The target was a cobalamin biosynthesis protein from Clostridiaceae.

Target sequence: MPKILILGIGCRKNTSVTAIKDGVTRVLKEHNISSLAIAGCASIDLKKEEKGLCEFARDTGVPFYTYPAEILAGIQGDFTSSSFVKQITGVDNVCERAALCCVKELGGGKLIIKKEAAAGVTVAAAVLDWKVMI

Starting nanobody sequence: QVQLQESGGGLVQAGGSLRLSCAASGTISSFFATGWYRQAPGKERELVAGIFSTGLTAYADSVKSRFTISRDNAKNTVYLQMNSLKPEDTAVYYCAAISLPRGRKTYWGQGTQVTVSS

Backbone model:
């Protein structure tokens, strides 16, 4: 059964598109998921003009969605968390929260890949609930 | 303003084929997804098939392998090829397009009747 995925991606400022592609490829390969399953990618509004992410979305041919920090902070879900990391960064689990926020906006879905770090980026994935998209 | 117009419905005998068309007044490849839904009398509207901006496709289990969705971007048209039709495929078929971002918008056509006789 084909899955329809929204990737959530977190990265540092000025992370290259090459690192983002490498990180996504590694995470999807580990989960035995084809990159052809990607229907979109999501992040936080702070990253809306991050060149590497914009180039990744363009090169992959998918829409790029971003959400305000306060929306991501308030979304309900079972997110990977660390009290120490949350205290340091102020924004916890952008990649998980953004992926989930996007599929919920589309009508429903759930996380199937919790945050994983690879090639200096963090990647999560949510599957779209195709049946409730109406 | 997006307008969707279905065509190609009609009466067909079981085992037969039909091709539905959905012509859009805007650029169809710019939607997140475009697809076909159907509603039989007394039943809820259900997803039949969808095609995403990436070209990825998805099908309801009941039509898998019998129906094929495709897109012609130059004509701004999405097609549903329906083969091996069964009486249970009888329904009004609706084209729909889904737009993002923020405040998801769904555009619907008026529907086209498909009737499969036994």
């Amino acid at each position: 059964m084909p899955k329809i995925l929204i990737l959530g991606i977190g990265c540092r400022k000025n992370t290259s598109v090459t690192a983002i592609k490498d990180g996504v490829t590694r995470v999807l390969k580990e989960h035995n998921i084809s990159s052809l399953a990607i229907a979109g990618c999501a992040s936080i509004d702070l990253k809306k003009e991050e060149k590497g992410l914009c180039e990744f979305a363009r090169d992959t041919g998918v829409p790029f969605y971003t959400y305000p920090a306060e929306i991501l902070a308030g979304i309900q879900g079972d997110f990977t968390s660390s009290s120490f990391v949350k205290q340091i960064t102020g924004v916890d689990n952008v990649c998980e929260r953004a992926a989930l926020c996007c599929v919920k906006e589309l009508g429903g879905g759930k996380l199937i890949i919790k945050k994983e770090a690879a090639a200096g980026v963090t990647v999560a994935a949510a599957v779209l609930d195709w049946k409730v998209m109406i | 303003q997006v307008q969707l117009q279905e065509s190609g419905g009609g009466l067909v005998q079981a085992g037969g084929s039909l091709r539905l068309s959905c012509a859009a007044s805007g650029t169809i490849s710019s939607f997140f997804a475009t697809g076909w839904y159907r509603q039989a009398p007394g039943k809820e509207r259900e997803l039949v098939a969808g095609i995403f901006s990436t070209g990825l496709t998805a099908y309801a289990d009941s039509v898998k392998s019998r129906f094929t969705i495709s897109r012609d971007n130059a004509k701004n048209t999405v097609y549903l090829q329906m083969n091996s039709l069964k009486p249970e495929d009888t329904a009004v078929y609706y084209c729909a397009a889904i737009s993002l971002p923020r405040g998801r918008k769904t555009y619907w056509g008026q529907g086209t009747q498909v009737t499969v006789s036994s």

All structures and binding effects described here were computed, and none was measured.

The first mutant carried Leu56→Glu in the nanobody's CDR2 (numbering is sequential along each chain), where leucine rested against the target's Ile4 and Ala37. The modelled interaction got much weaker. No reliable binding pose emerged, probably because a carboxylate was costly to bury against these nonpolar side chains.

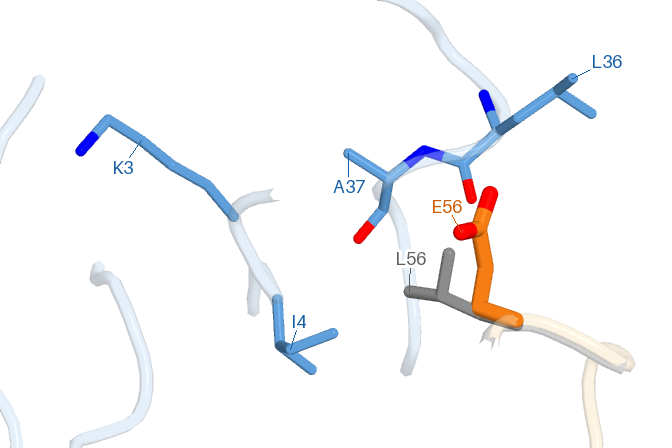
Leu56→Glu overlaid on the parent pose near target Ile4 and Ala37, with the old side chain in gray, the new one in orange and target residues in blue. The close-ups each come from a single predicted structure, whose polar contacts are dashed; the text goes by what most predictions agree on, which may be fewer bonds.

Thr54→Asp changed a CDR2 residue that touched the target's Ala39 and Val62. This mutant came out far behind in the prediction and could not be placed with confidence. Aspartate is close to threonine in size, so the added charge and lost methyl group were the likely problems.

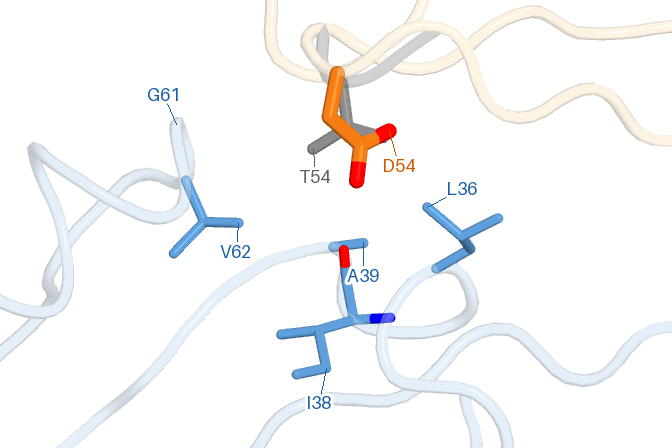
Thr54→Asp overlaid on the parent pose near target Ala39 and Val62.

Leu56→Met put a flexible, unbranched side chain in place of the leucine against target Ile4 and Ala37. The predicted effect was roughly neutral, and the parent sequence was retained. Methionine kept both contacts and reached target Ala39, while the binder's Trp108 lost contact with target Ile134. Its nonpolar character probably explained why it was tolerated where glutamate was not.

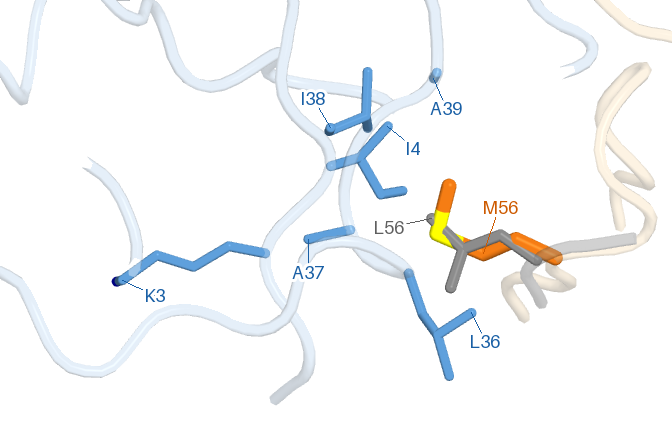
Leu56→Met beside target Ile4, Ala37 and Ala39.

In CDR3, Arg104→Lys replaced an arginine that lay against target Leu106 and Ile134 and hydrogen-bonded to the backbone of Leu106 and Met133. The modelled interface improved, and this mutant became the parent sequence. Lysine still touched target Leu106 but hydrogen-bonded to the backbone of Ile134. Its smaller charged group may have fitted more easily beside the target's C-terminus.

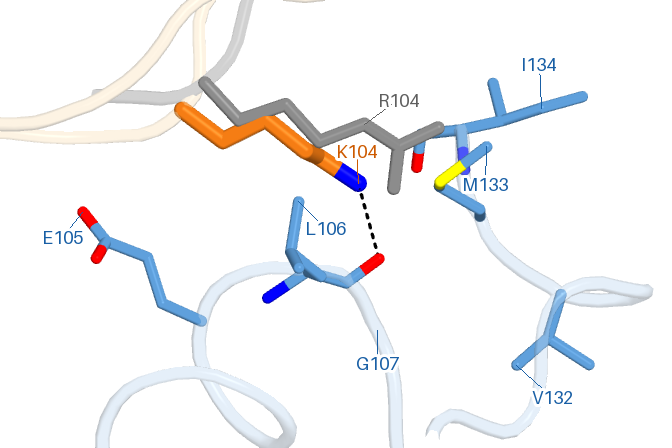
Arg104→Lys with target Leu106, Met133 and Ile134.

Pro101→Arg altered the CDR3 proline that leaned on the target's Tyr65. The substitution was expected to hurt badly. It gave no dependable pose, perhaps because the loop needed proline's rigidity or had no room for a long, charged side chain.

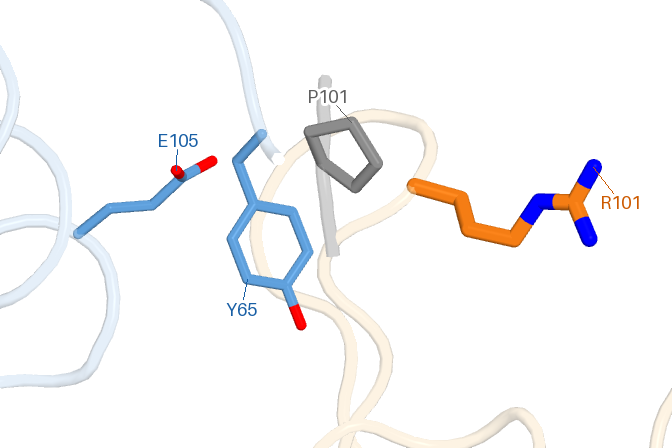
Pro101→Arg overlaid on the parent pose near target Tyr65 and Glu105.

Ala58→Asp changed the CDR2 alanine that met the target's Trp130. The modelled interface deteriorated sharply, leaving the binder's placement uncertain. A methyl group can sit comfortably against an indole ring, whereas aspartate would probably have shed water there with little compensation.

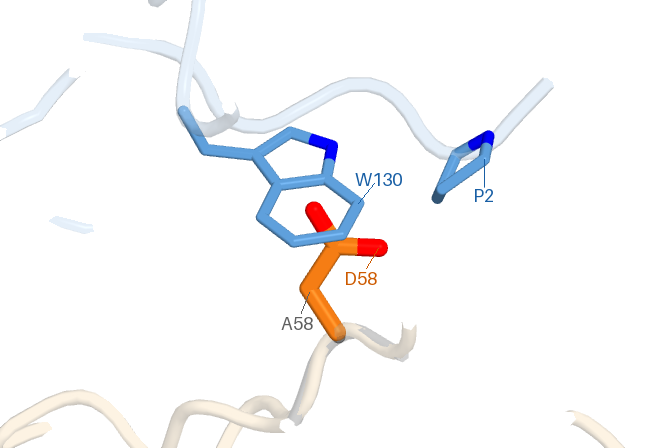
Ala58→Asp overlaid on the parent pose near target Pro2 and Trp130.

Ile98→Val removed one carbon from a CDR3 side chain touching the target's Met133. The mutant came out ahead in the prediction and was carried forward, with Lys104, as the parent sequence. Valine touched both Met133 and Ile134 of the target. Elsewhere, binder Leu47 gained contact with target Lys131, and binder Pro101 lost contact with target Tyr65. The shorter side chain may have let the target's tail settle closer.

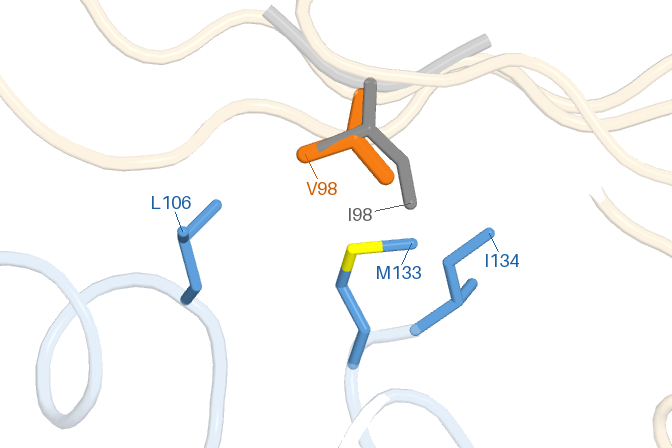
Ile98→Val with target Leu106, Met133 and Ile134.

In CDR1, Ala33→Gly removed the methyl group that also touched target Met133. The predicted effect was strongly negative, and no convincing pose remained. Losing that nonpolar contact, loosening the backbone, or both could have been responsible.

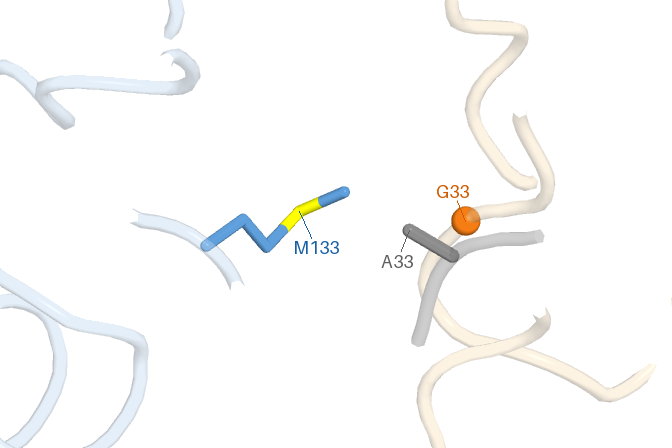
Ala33→Gly beside target Met133.

Leu100→Ser placed a small polar residue in CDR3, where leucine contacted the target's Tyr65, Glu105 and Leu106. The modelled interaction became far weaker. With no trustworthy pose to inspect, one plausible reading was that serine gave up leucine's packing and supplied nothing in return.

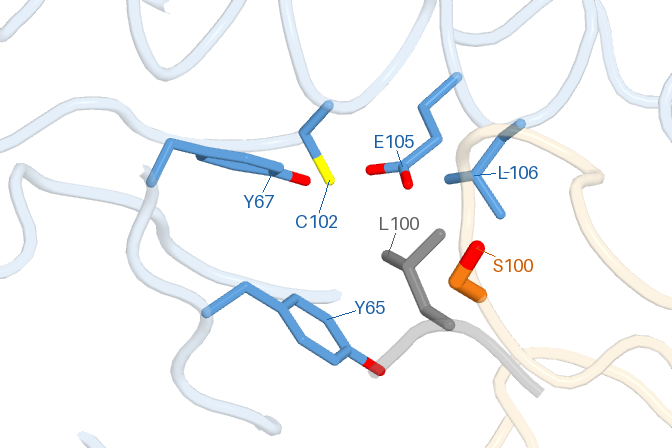
Leu100→Ser overlaid on the parent pose near target Tyr65, Glu105 and Leu106.

Thr106→Tyr enlarged a residue in the binder's CDR3 that, in the current parent sequence, touched target Ile134. In the prediction, this mutant fell far behind. Its binding geometry was unresolved, possibly because the ring crowded the target's C-terminus.

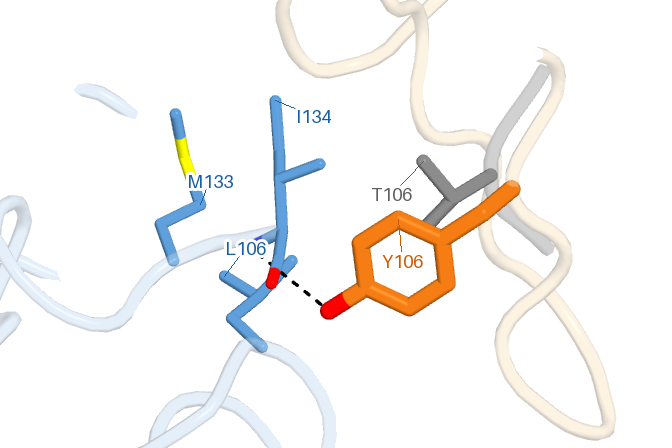
Binder Thr106→Tyr with target Leu106, Met133 and Ile134.

Thr54→Tyr introduced an aromatic ring where the binder's threonine met target Ala39 and Val62. The modelled interface deteriorated severely and lacked a well-defined pose. Together with the aspartate result, this suggested a site suited to a compact, uncharged side chain.

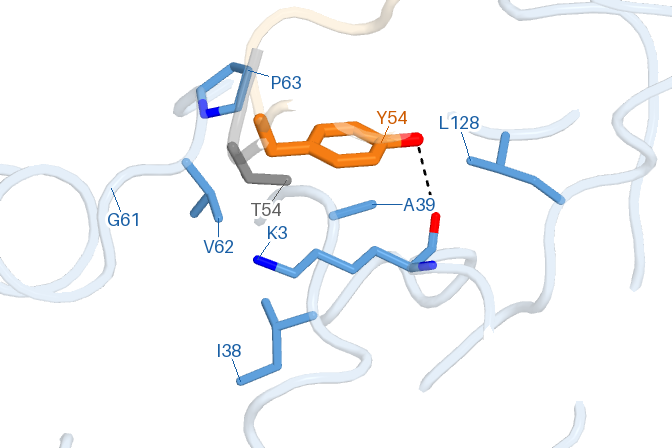
Thr54→Tyr with target Ala39, Val62 and Pro63.

The double mutant Leu100→Gly/Gly103→Ser changed two CDR3 residues. Leucine had touched target Tyr65, Glu105 and Leu106, and glycine had made a backbone hydrogen bond to target Glu105. The modelled interaction got stronger, and both substitutions entered the parent sequence. Gly100 only grazed target Tyr65 and Leu106, and Ser103 had no persistent partner on the target, but binder Pro101 now nestled against target Tyr65, Cys102 and Leu106. The loop seemed to have rearranged so that proline took over leucine's role, although this mutant alone could not assign credit to either substitution.

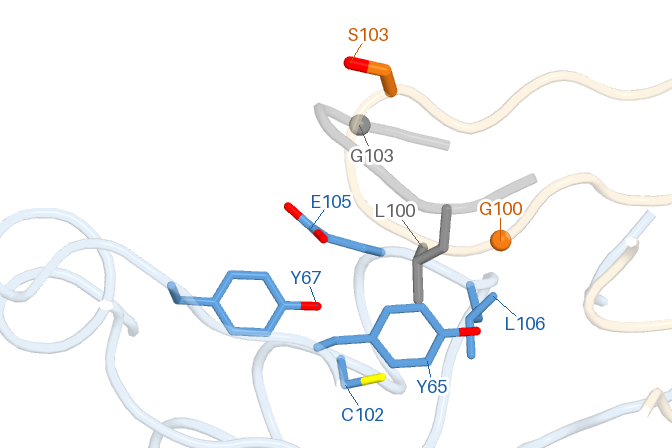
Leu100→Gly/Gly103→Ser with target Tyr65, Cys102, Glu105 and Leu106.

Arg102→Tyr replaced a CDR3 arginine that hydrogen-bonded to the backbone of target Thr66, lay against target Tyr67 and made a backbone hydrogen bond to target Glu105. The change was expected to hurt greatly, and the binder had no reliable placement. Tyrosine probably could not reproduce arginine's reach, charge and hydrogen-bonding geometry.

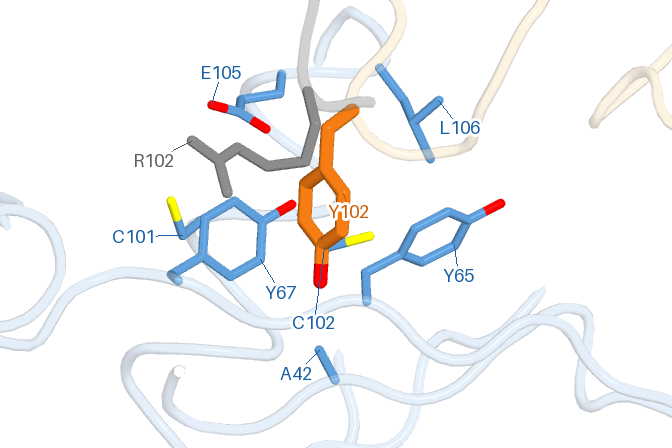
Binder Arg102→Tyr overlaid on the parent pose near target Tyr65, Tyr67 and Glu105.

Gly100→Leu restored the binder's original leucine where glycine skimmed target Tyr65 and Leu106, leaving Ser103 in place. The predicted effect was large and negative. Leucine made only glancing contact with target Tyr65, although binder Arg102 gained a salt bridge to target Asp45. Gly100 therefore mattered, at least alongside Ser103. Since serine at position 100 had also fared poorly in the earlier loop, glycine's backbone freedom seemed a better explanation than small size alone.

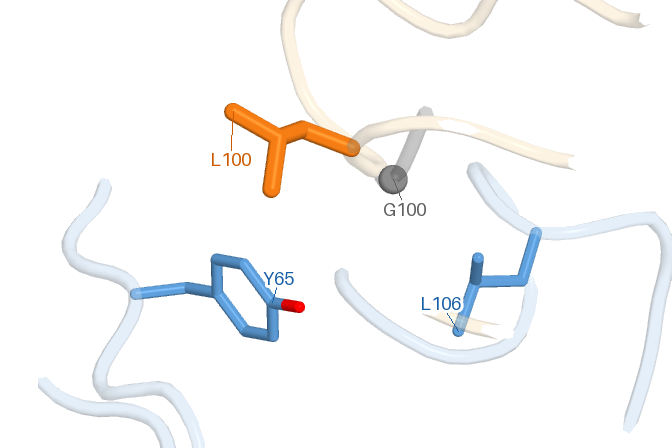
Gly100→Leu beside target Tyr65 and Leu106.

Ala33→Phe put a large ring at the CDR1 position touching target Met133. The mutant came out about level in the prediction, so alanine stayed. Phenylalanine kept the Met133 contact, binder Phe52 gained one with target Ala39, and binder Arg102 lost its backbone hydrogen bond to target Glu105. Given the glycine result, this position appeared to need a nonpolar side chain without rewarding extra bulk.

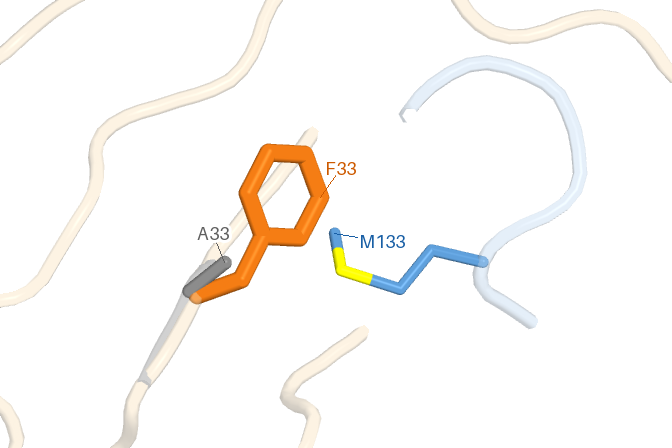
Ala33→Phe beside target Met133.

Leu56→Arg/Pro101→Val changed both the CDR2 leucine against target Ile4 and Ala37 and the CDR3 proline against target Tyr65, Cys102 and Leu106. The modelled interaction got much weaker, with no credible pose. The two effects could not be separated: arginine brought charge to a nonpolar patch, valine removed proline's backbone constraint, and either might have been enough.

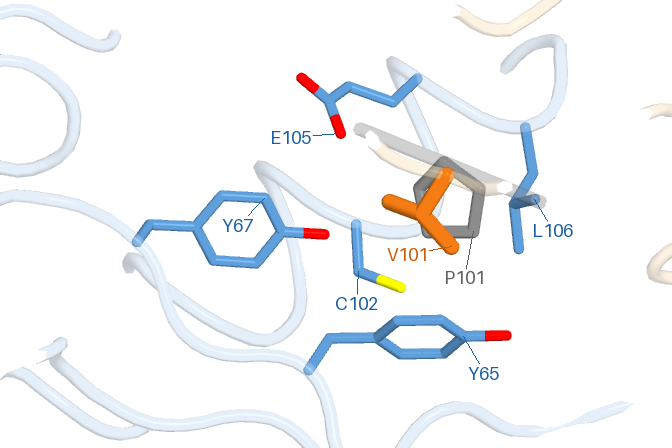
The Pro101→Val substitution with target Tyr65, Cys102 and Leu106.

The best design overall carried Ile98→Val/Leu100→Gly/Gly103→Ser/Arg104→Lys. It came out far ahead of the starting nanobody in the prediction, and its interface was modelled with confidence.

Final sequence: QVQLQESGGGLVQAGGSLRLSCAASGTISSFFATGWYRQAPGKERELVAGIFSTGLTAYADSVKSRFTISRDNAKNTVYLQMNSLKPEDTAVYYCAAVSGPRSKKTYWGQGTQVTVSS

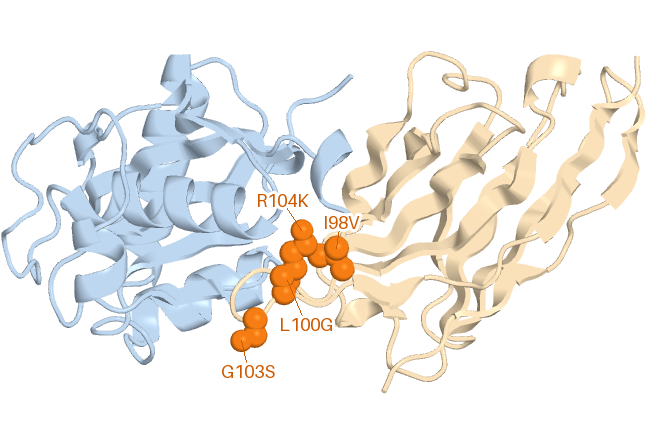
The final complex, with the target in pale blue, the binder in pale orange and side chains that differ from the start as orange spheres.

Against this target, the predictions favored a largely nonpolar binding surface. The binder's Phe32 and Phe52, which were never varied, covered target Leu128, Met133 and nearby nonpolar residues. In CDR2, the preferred residues were a compact threonine at position 54 against target Ala39 and Val62, leucine or methionine at 56 against target Ile4 and Ala37, and alanine at 58 against target Trp130, which framework Leu47 also touched.

Around the target's terminal Met133 and Ile134, the predictions favored a nonpolar side chain at binder position 33, valine over isoleucine at 98, threonine over tyrosine at 106, and lysine at 104 for hydrogen bonds to the target's backbone. The binder's Tyr37, Ala96 and Trp108 completed the packing around Ile134. In the middle of CDR3, the favored loop combined Gly100 with Ser103, set Pro101 against target Tyr65, Cys102 and Leu106, and kept Arg102 reaching to target Thr66 and Tyr67.

The binder changes to avoid, according to the predictions, were charge at positions 54, 56, 58 or 101, a bulky ring at 54 or 106, glycine at 33, replacement of Pro101 or Arg102, and a return to leucine at 100 once Ser103 was present.